Interviewer: The target is a lipocalin-like domain-containing protein from Pseudomonadota, with this sequence: MAKTEDLIGSWRMKAWTRTAVATGETTDALGPAPIGYIAYHSCGRMMATVFRGNRLPPGDRPWTVEEKAALFDDMLAYVASYRLEGDRVIHEVDGSWNPKWQGALERPFTLAGERLVISGAPGTDPATGEEVIYRMEFTKD

The starting binder is: MDILRAMSDPDQYRLLFKLRAFLREHPDSPEYDRTRERLDELADVMDAEGLSSADYADFMFSHL

In silico complex, binder last:
């Protein structure tokens, strides 16, 4: 059974994947080699950031609206307080790069030593119609 | 433009991702400026239909 003290620390992302339920096919959620960290602090606050691994400046400035939209879509960043509820960690969002992210985010997780896995609920992918499950894997930094 | 409007929502998302990938992977391509224009045109069509790449990103991140 995981305790809050087991989460405290900095966790480096090793993988962010999606798996199609019907086929078991697993691919990268945000391209290969994403860069990200999740940090849980003893004060009760957490931070999460993830970026596409090859996130480069588009062409010459000034950037277009669509180039900025692509950059916005290639990352996440938020700050929250957190608490455990059984096998879930609850993130109460204080602020986020995307203002639609507000309130409580429930994250099923498993924790084994220095390995943290957070998985999402299944959902229907609007681009493919497939039922998919996302999974983020971290190691303690 | 009429070809883009005839595409289904999933096909519009997939084309958007393809055009974005091309721009990211081929910054020196002679097709770069034309691809930027195609991306802008597709984005205008999607916006007029109420379809947003931000909604796709929200789907992906909300299910993490």
């Amino acid at each position: 059974m995981a305790k809050t003290e087991d989460l405290i620390g900095s966790w480096r992302m090793k993988a962010w994947t999606r798996t199609a339920v019907a086929t078991g096919e697993t691919t990268d959620a945000l391209g290969p080699a994403p860069i990200g960290y999740i940090a849980y602090h003893s004060c009760g606050r957490m931070m999460a950031t993830v970026f596409r691994g090859n996130r480069l400046p588009p062409g010459d400035r000034p950037w277009t609206v669509e180039e900025k939209a692509a950059l916005f879509d290639d990352m996440l960043a938020y700050v929250a307080s957190y608490r455990l509820e059984g096998d879930r960690v609850i993130h109460e969002v204080d602020g986020s790069w995307n203002p639609k992210w507000q309130g409580a985010l429930e994250r099923p997780f498993t924790l084994a030593g220095e390995r943290l896995v957070i998985s999402g609920a299944p959902g229907t992918d609007p681009a493919t119609g497939e039922e998919v499950i996302y999974r983020m894997e971290f190691t303690k930094d | 433009m009429d070809i883009l409007r005839a595409m289904s929502d999933p096909d519009q998302y997939r084309l958007l991702f393809k055009l974005r990938a091309f721009l990211r992977e081929h910054p020196d391509s002679p097709e770069y400026d034309r691809t930027r224009e195609r991306l802008d045109e597709l984005a205008d069509v999607m916006d007029a239909e109420g379809l947003s790449s931000a909604d796709y990103a929200d789907f992906m991140f909300s299910h993490l």

Designer: All structures and effects on binding here are computed predictions, not measurements.

Interviewer: What do the binder mutations R36E, D55A and F61M do in the first round?

Designer: The variant is expected to be a much weaker binder, with no reliable placement on the target. Originally, Arg36 and Asp55 form salt bridges with target Glu67 and Lys100, while Phe61 nestles among target Trp16, Met75, Leu76, Trp97 and Trp101. Lost charge pairing or a lost aromatic ring could be responsible.

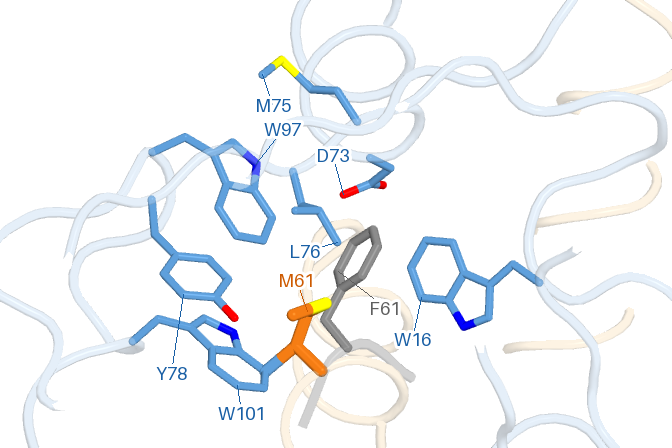
F61M near target Trp16, Leu76 and Trp101, with the old side chain gray, the new one orange and target residues blue. Here and below, any dashes link polar atoms that lie close in one sampled model; only those that persist from model to model count as bonds in the text.

Interviewer: And A43E alone?

Designer: Expect a much weaker binder, again without a dependable pose. Ala43, in the second helix, lies against target Glu66, so a glutamate probably brings both crowding and repulsion.

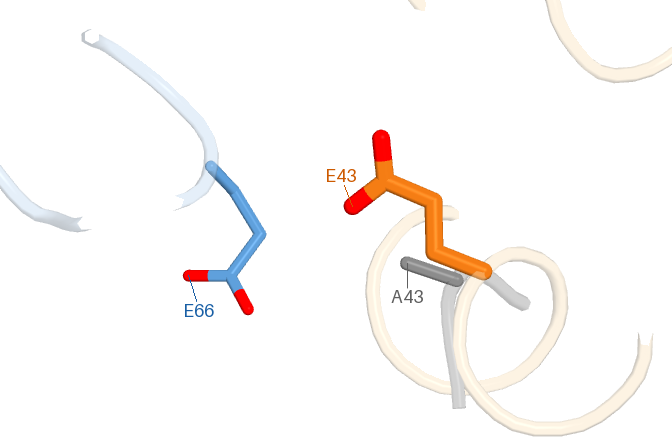
A43E beside target Glu66.

Interviewer: What about P10W, F59A and F61V?

Designer: Predicted binding is far weaker, and the placement uncertain. Pro10 touches target Ala127, and Phe59 covers the target's Gly123 to Pro126 stretch, Val132 and Tyr134. Shrinking both phenylalanines in the third helix plausibly removes much hydrophobic contact, though the bulky Trp10 may contribute.

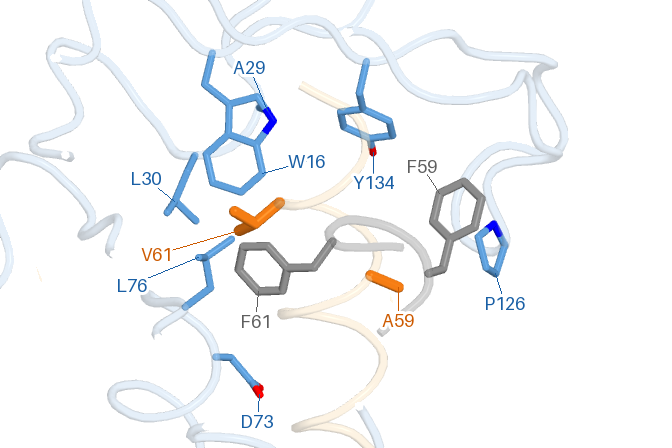
F61V and F59A near target Trp16, Leu76 and Tyr134, overlaid on the earlier pose.

Interviewer: Next come R20N, S62N and L64M.

Designer: A much weaker binder is expected, with no trustworthy pose. Asparagine cannot replace Arg20's salt bridge to target Asp73. Ser62 is marginal to the interface, but the terminal Leu64 rests on target Trp16, Arg107 and Met136, so that change may also matter.

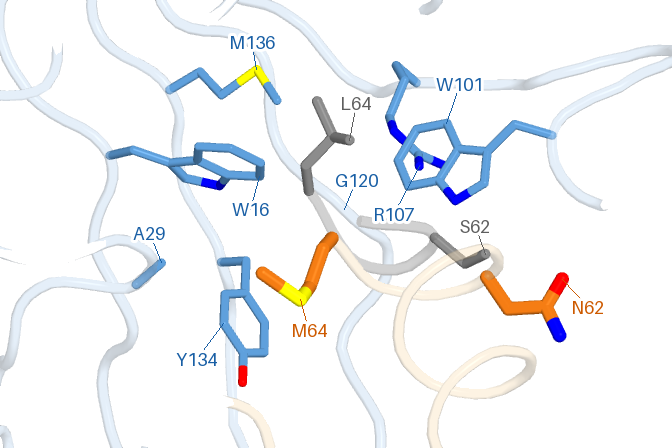
L64M and S62N near target Trp16, Trp101 and Arg107.

Interviewer: How do L39Q, D58S and F59L fare?

Designer: They give a much weaker predicted binder that finds no settled position. In the reference, the best design so far, Leu39 touches target Glu66, and Asp58 bonds with target Asn98 and Lys100. Losing that charge or the broad ring at 59 could explain it.

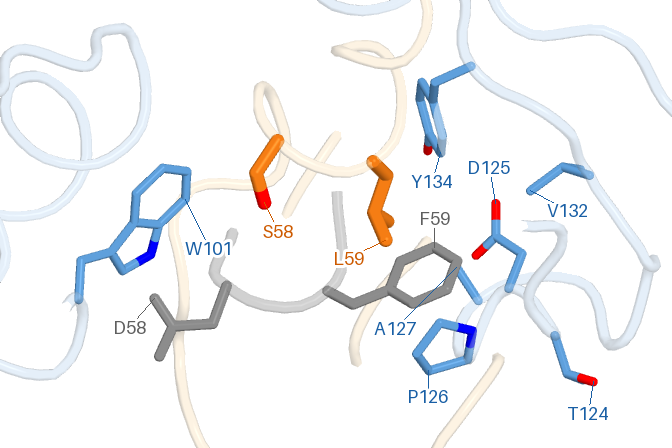
F59L and D58S near target Trp101, Pro126 and Tyr134, overlaid on the earlier pose.

Interviewer: And Y13R, F17Y and L64F?

Designer: This too is expected to bind far more weakly, its pose unresolved. Tyr13 leans on target Pro126 and Ala127, a nonpolar patch that may suit arginine poorly. Phe17 only grazes the target, while a ring at 64 might crowd leucine's site.

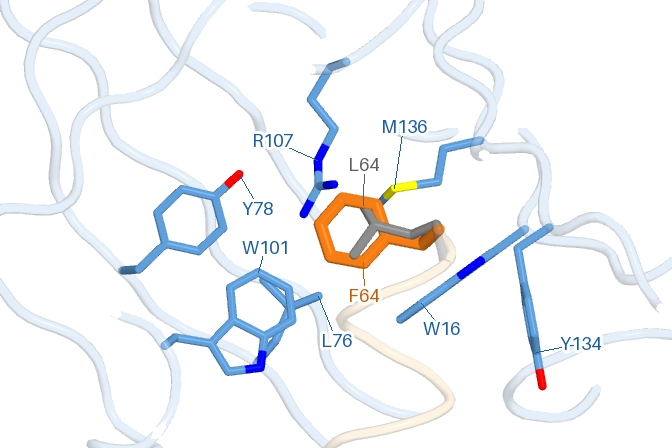
L64F near target Trp16, Arg107 and Met136.

Interviewer: What does D55E do?

Designer: It is expected to make a weaker binder, with uncertain placement. The charge stays the same, so aspartate's shorter reach may suit the salt bridge with target Lys100.

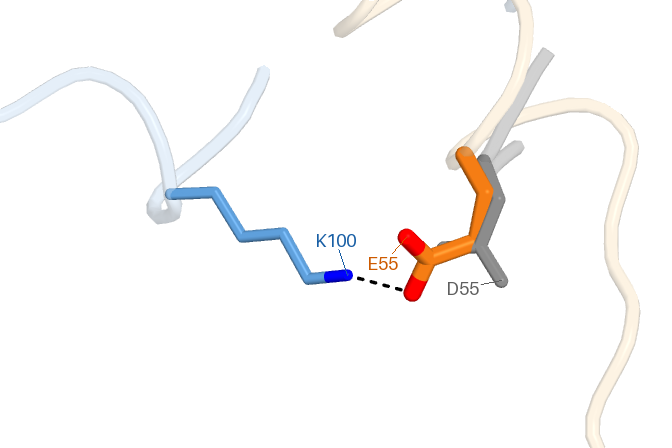
D55E beside target Lys100.

Interviewer: How about M60I, S62V and H63E?

Designer: The prediction is a much weaker binder, with no firm pose. Met60 and His63 both touch target Tyr134, and His63 hydrogen-bonds to the backbone of target Ala121. Those contacts may suffer, and the beta-branched isoleucine and valine may also unsettle the helix.

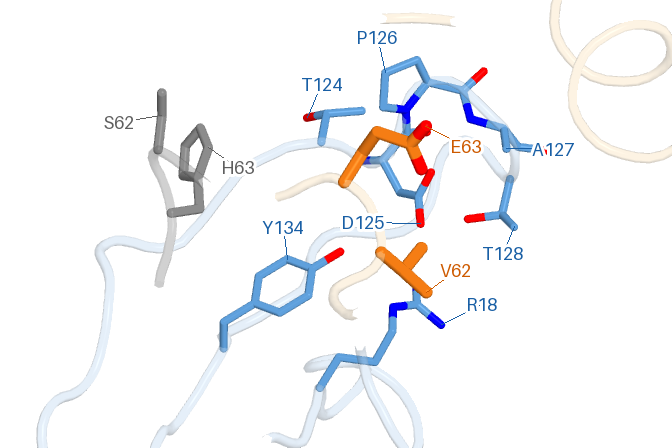
H63E and S62V near target Arg18, Thr124 and Tyr134, overlaid on the earlier pose.

Interviewer: Then F17P, D40E and M60F?

Designer: Binding is expected to be far weaker, and the pose is unreliable. Phe17 and Asp40 make little contact, but proline could break the first helix, and phenylalanine may fit target Tyr134 less well than flexible Met60.

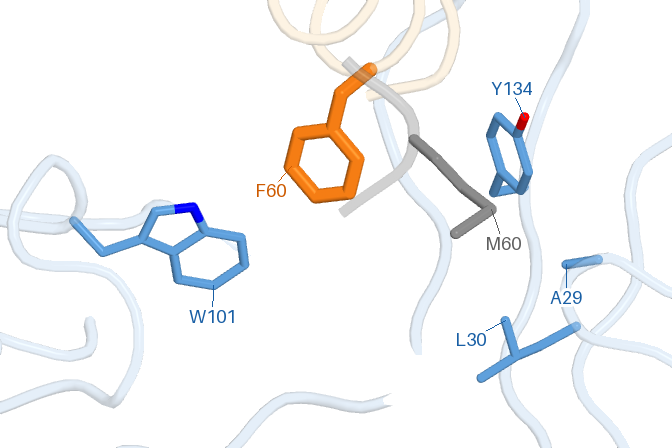
M60F near target Leu30 and Tyr134, overlaid on the earlier pose.

Interviewer: What happens with A48E, A57S and F59W?

Designer: This is expected to be a stronger binder, and it becomes the reference. Ser57 hydrogen-bonds to target Asp73, which alanine only touched. Trp59 keeps phenylalanine's contacts and adds a hydrogen bond to the backbone of target Thr124. Position 48 has no lasting contact either way, so the new bonds are plausible causes, though neither is isolated.

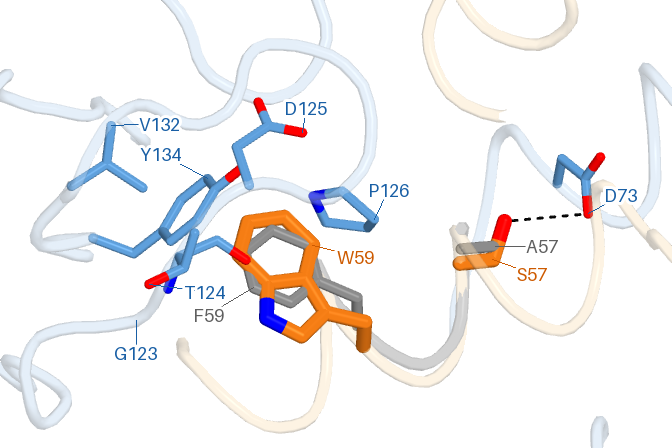
F59W and A57S with target Asp73, Thr124 and Tyr134.

Interviewer: From there, what about Y13F, S57A and W59F?

Designer: A much weaker binder is predicted, with no dependable placement. The reversals at 57 and 59 remove the side-chain groups behind those new hydrogen bonds, although Tyr13's missing hydroxyl could also matter.

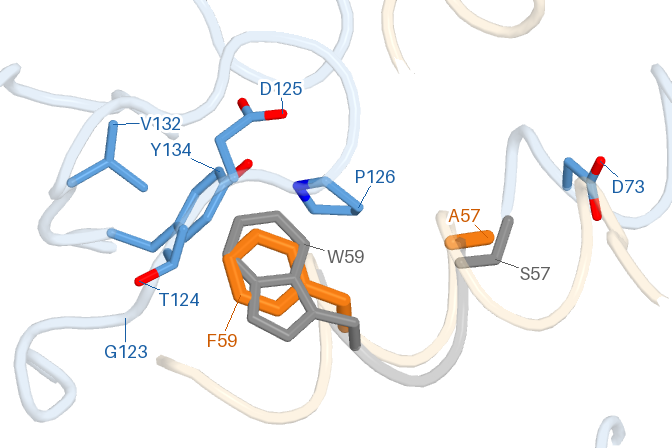
W59F and S57A with target Asp73, Thr124 and Tyr134.

Interviewer: And R24G, D58E and L64V?

Designer: Expected binding falls sharply, and the pose is doubtful. Glycine removes Arg24's contact with target Arg52 and may loosen the helix. Glutamate could misalign Asp58's bonds, now to target Lys100 and Trp101, while valine may fill the terminal site less well.

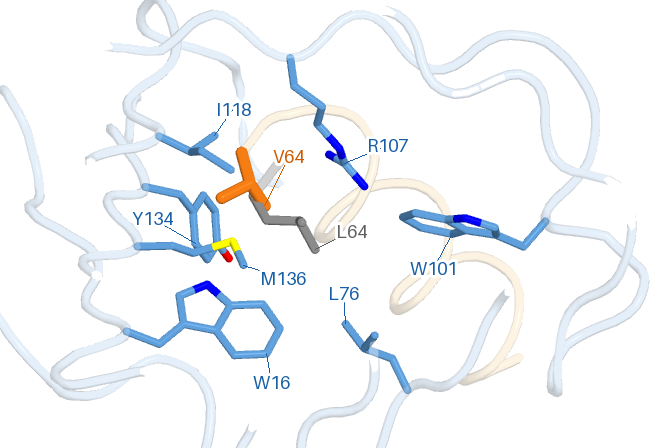
L64V near target Trp16, Arg107 and Met136.

Interviewer: What comes of R36L, D58F and L64K?

Designer: The combination is expected to be a weaker binder. Leu36 settles against target Thr64 and Glu67, which arginine only brushes in the reference. Lys64 keeps leucine's contacts and adds a backbone hydrogen bond to target Arg107. Phe58 touches target Lys100 and Trp101 but loses aspartate's bonds to them. That loss, or lysine's charge near target Arg107, may outweigh the gains.

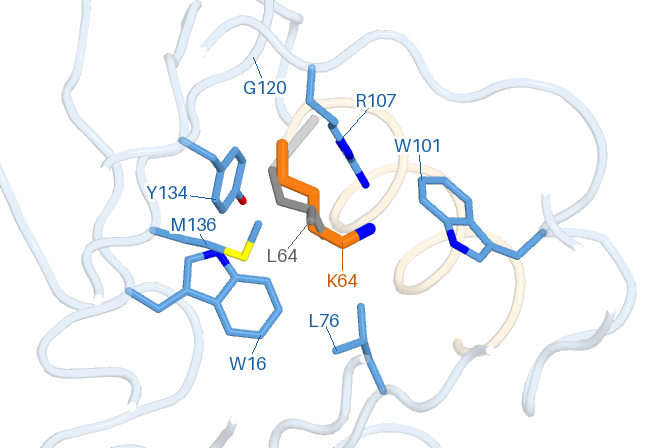
L64K near target Trp16, Arg107 and Met136.

Interviewer: And P10A by itself?

Designer: It yields a stronger predicted binder and is carried forward. Alanine touches target Ala127 just as proline does, so the local contact doesn't explain it. Elsewhere, Arg20 gains a salt bridge to target Glu66 and Ala54 meets target Phe72, perhaps reflecting a small shift in seating.

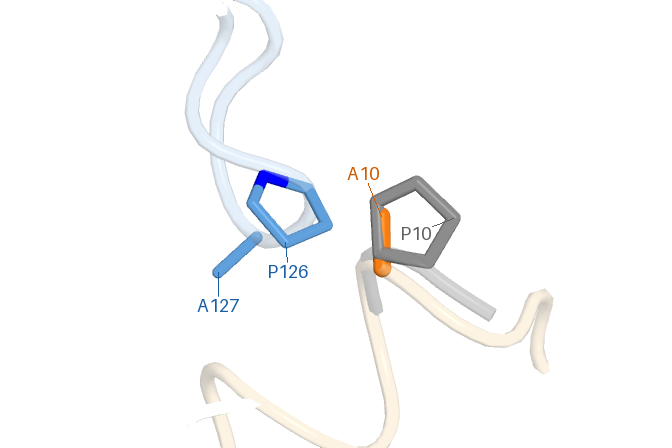
P10A beside target Pro126 and Ala127.

Interviewer: What about D40E, E49Q and L64I?

Designer: Together they are expected to make a stronger binder, which becomes the reference. Where Asp40 only skims target Glu66, the longer Glu40 lies against it and hydrogen-bonds to target Thr64, despite the like charge of target Glu67 nearby. Ile64 keeps target Trp16 and Met136 and regains contact with target Arg107. Position 49 stays clear of the target. No single mutation can take the credit.

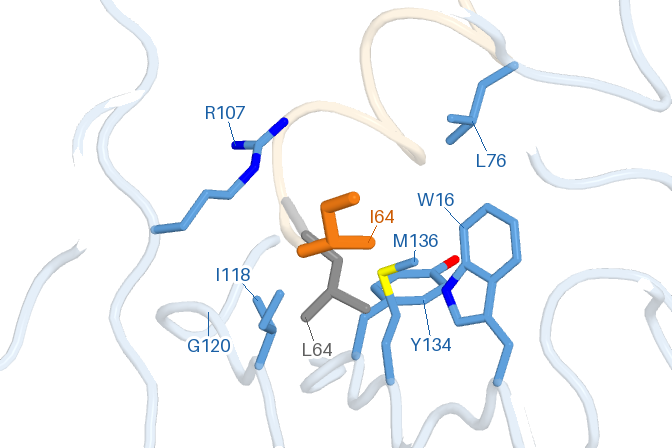
L64I near target Trp16, Arg107 and Met136.

Interviewer: How do Y13G, L16I and S57I turn out?

Designer: The expectation is a much weaker binder, with no secure pose. Leu16 is peripheral, but glycine strips away the ring touching target Ala127, and isoleucine cannot make Ser57's hydrogen bond to target Asp73.

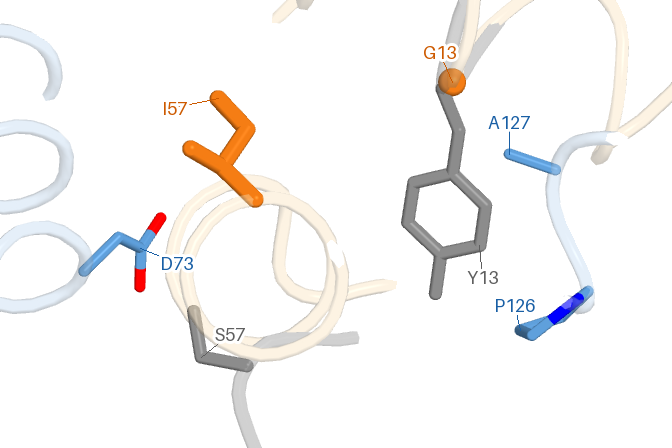
S57I and Y13G near target Asp73, Pro126 and Ala127, overlaid on the earlier pose.

Interviewer: And R24Y?

Designer: It is expected to be a much weaker binder. Tyrosine removes the like-charge pairing with target Arg52, keeps touching that residue, reaches target Asn54 and hydrogen-bonds to the backbone of target Gly53. These seemingly favorable contacts don't explain the outcome.

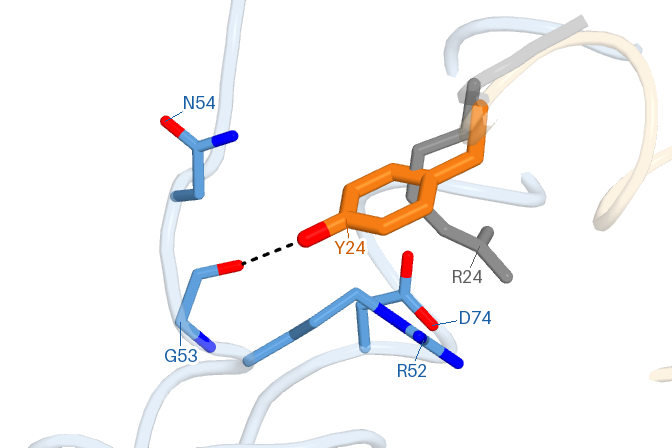
R24Y near target Arg52, Gly53 and Asn54.

Interviewer: Which design is best overall?

Designer: The one carrying P10A, D40E, A48E, E49Q, A57S, F59W and L64I. It has a confidently modelled interface and is expected to be a much stronger binder than the start: MDILRAMSDADQYRLLFKLRAFLREHPDSPEYDRTRERLEELADVMDEQGLSSADYSDWMFSHI

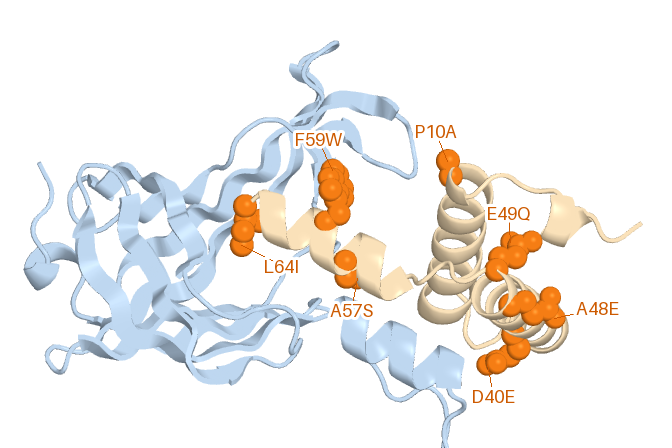
The final complex, with the target pale blue, the binder pale orange and changed side chains as orange spheres.

Interviewer: What does this target want from a binder?

Designer: The predictions favor a hydrophobic core on the binder's third helix and tip: tryptophan at 59 over the target's Gly123 to Pro126 stretch, methionine at 60 against target Tyr134, phenylalanine at 61 among the target's tryptophans, and isoleucine at 64 by target Trp16 and Met136.

Around that core, they favor Ser57 and Arg20 facing target Asp73, Asp55 facing target Lys100, Asp58 bonding to target Trp101, and Glu40 reaching target Thr64. Alanine at 10 and tyrosine at 13 suit target Ala127.

Single mutations argue against glutamate at 43 or 55 and tyrosine at 24. Less certainly, because these came in combinations, the predictions discourage shrinking the core aromatics, removing Asp58's charge, or putting proline or glycine midway along a helix.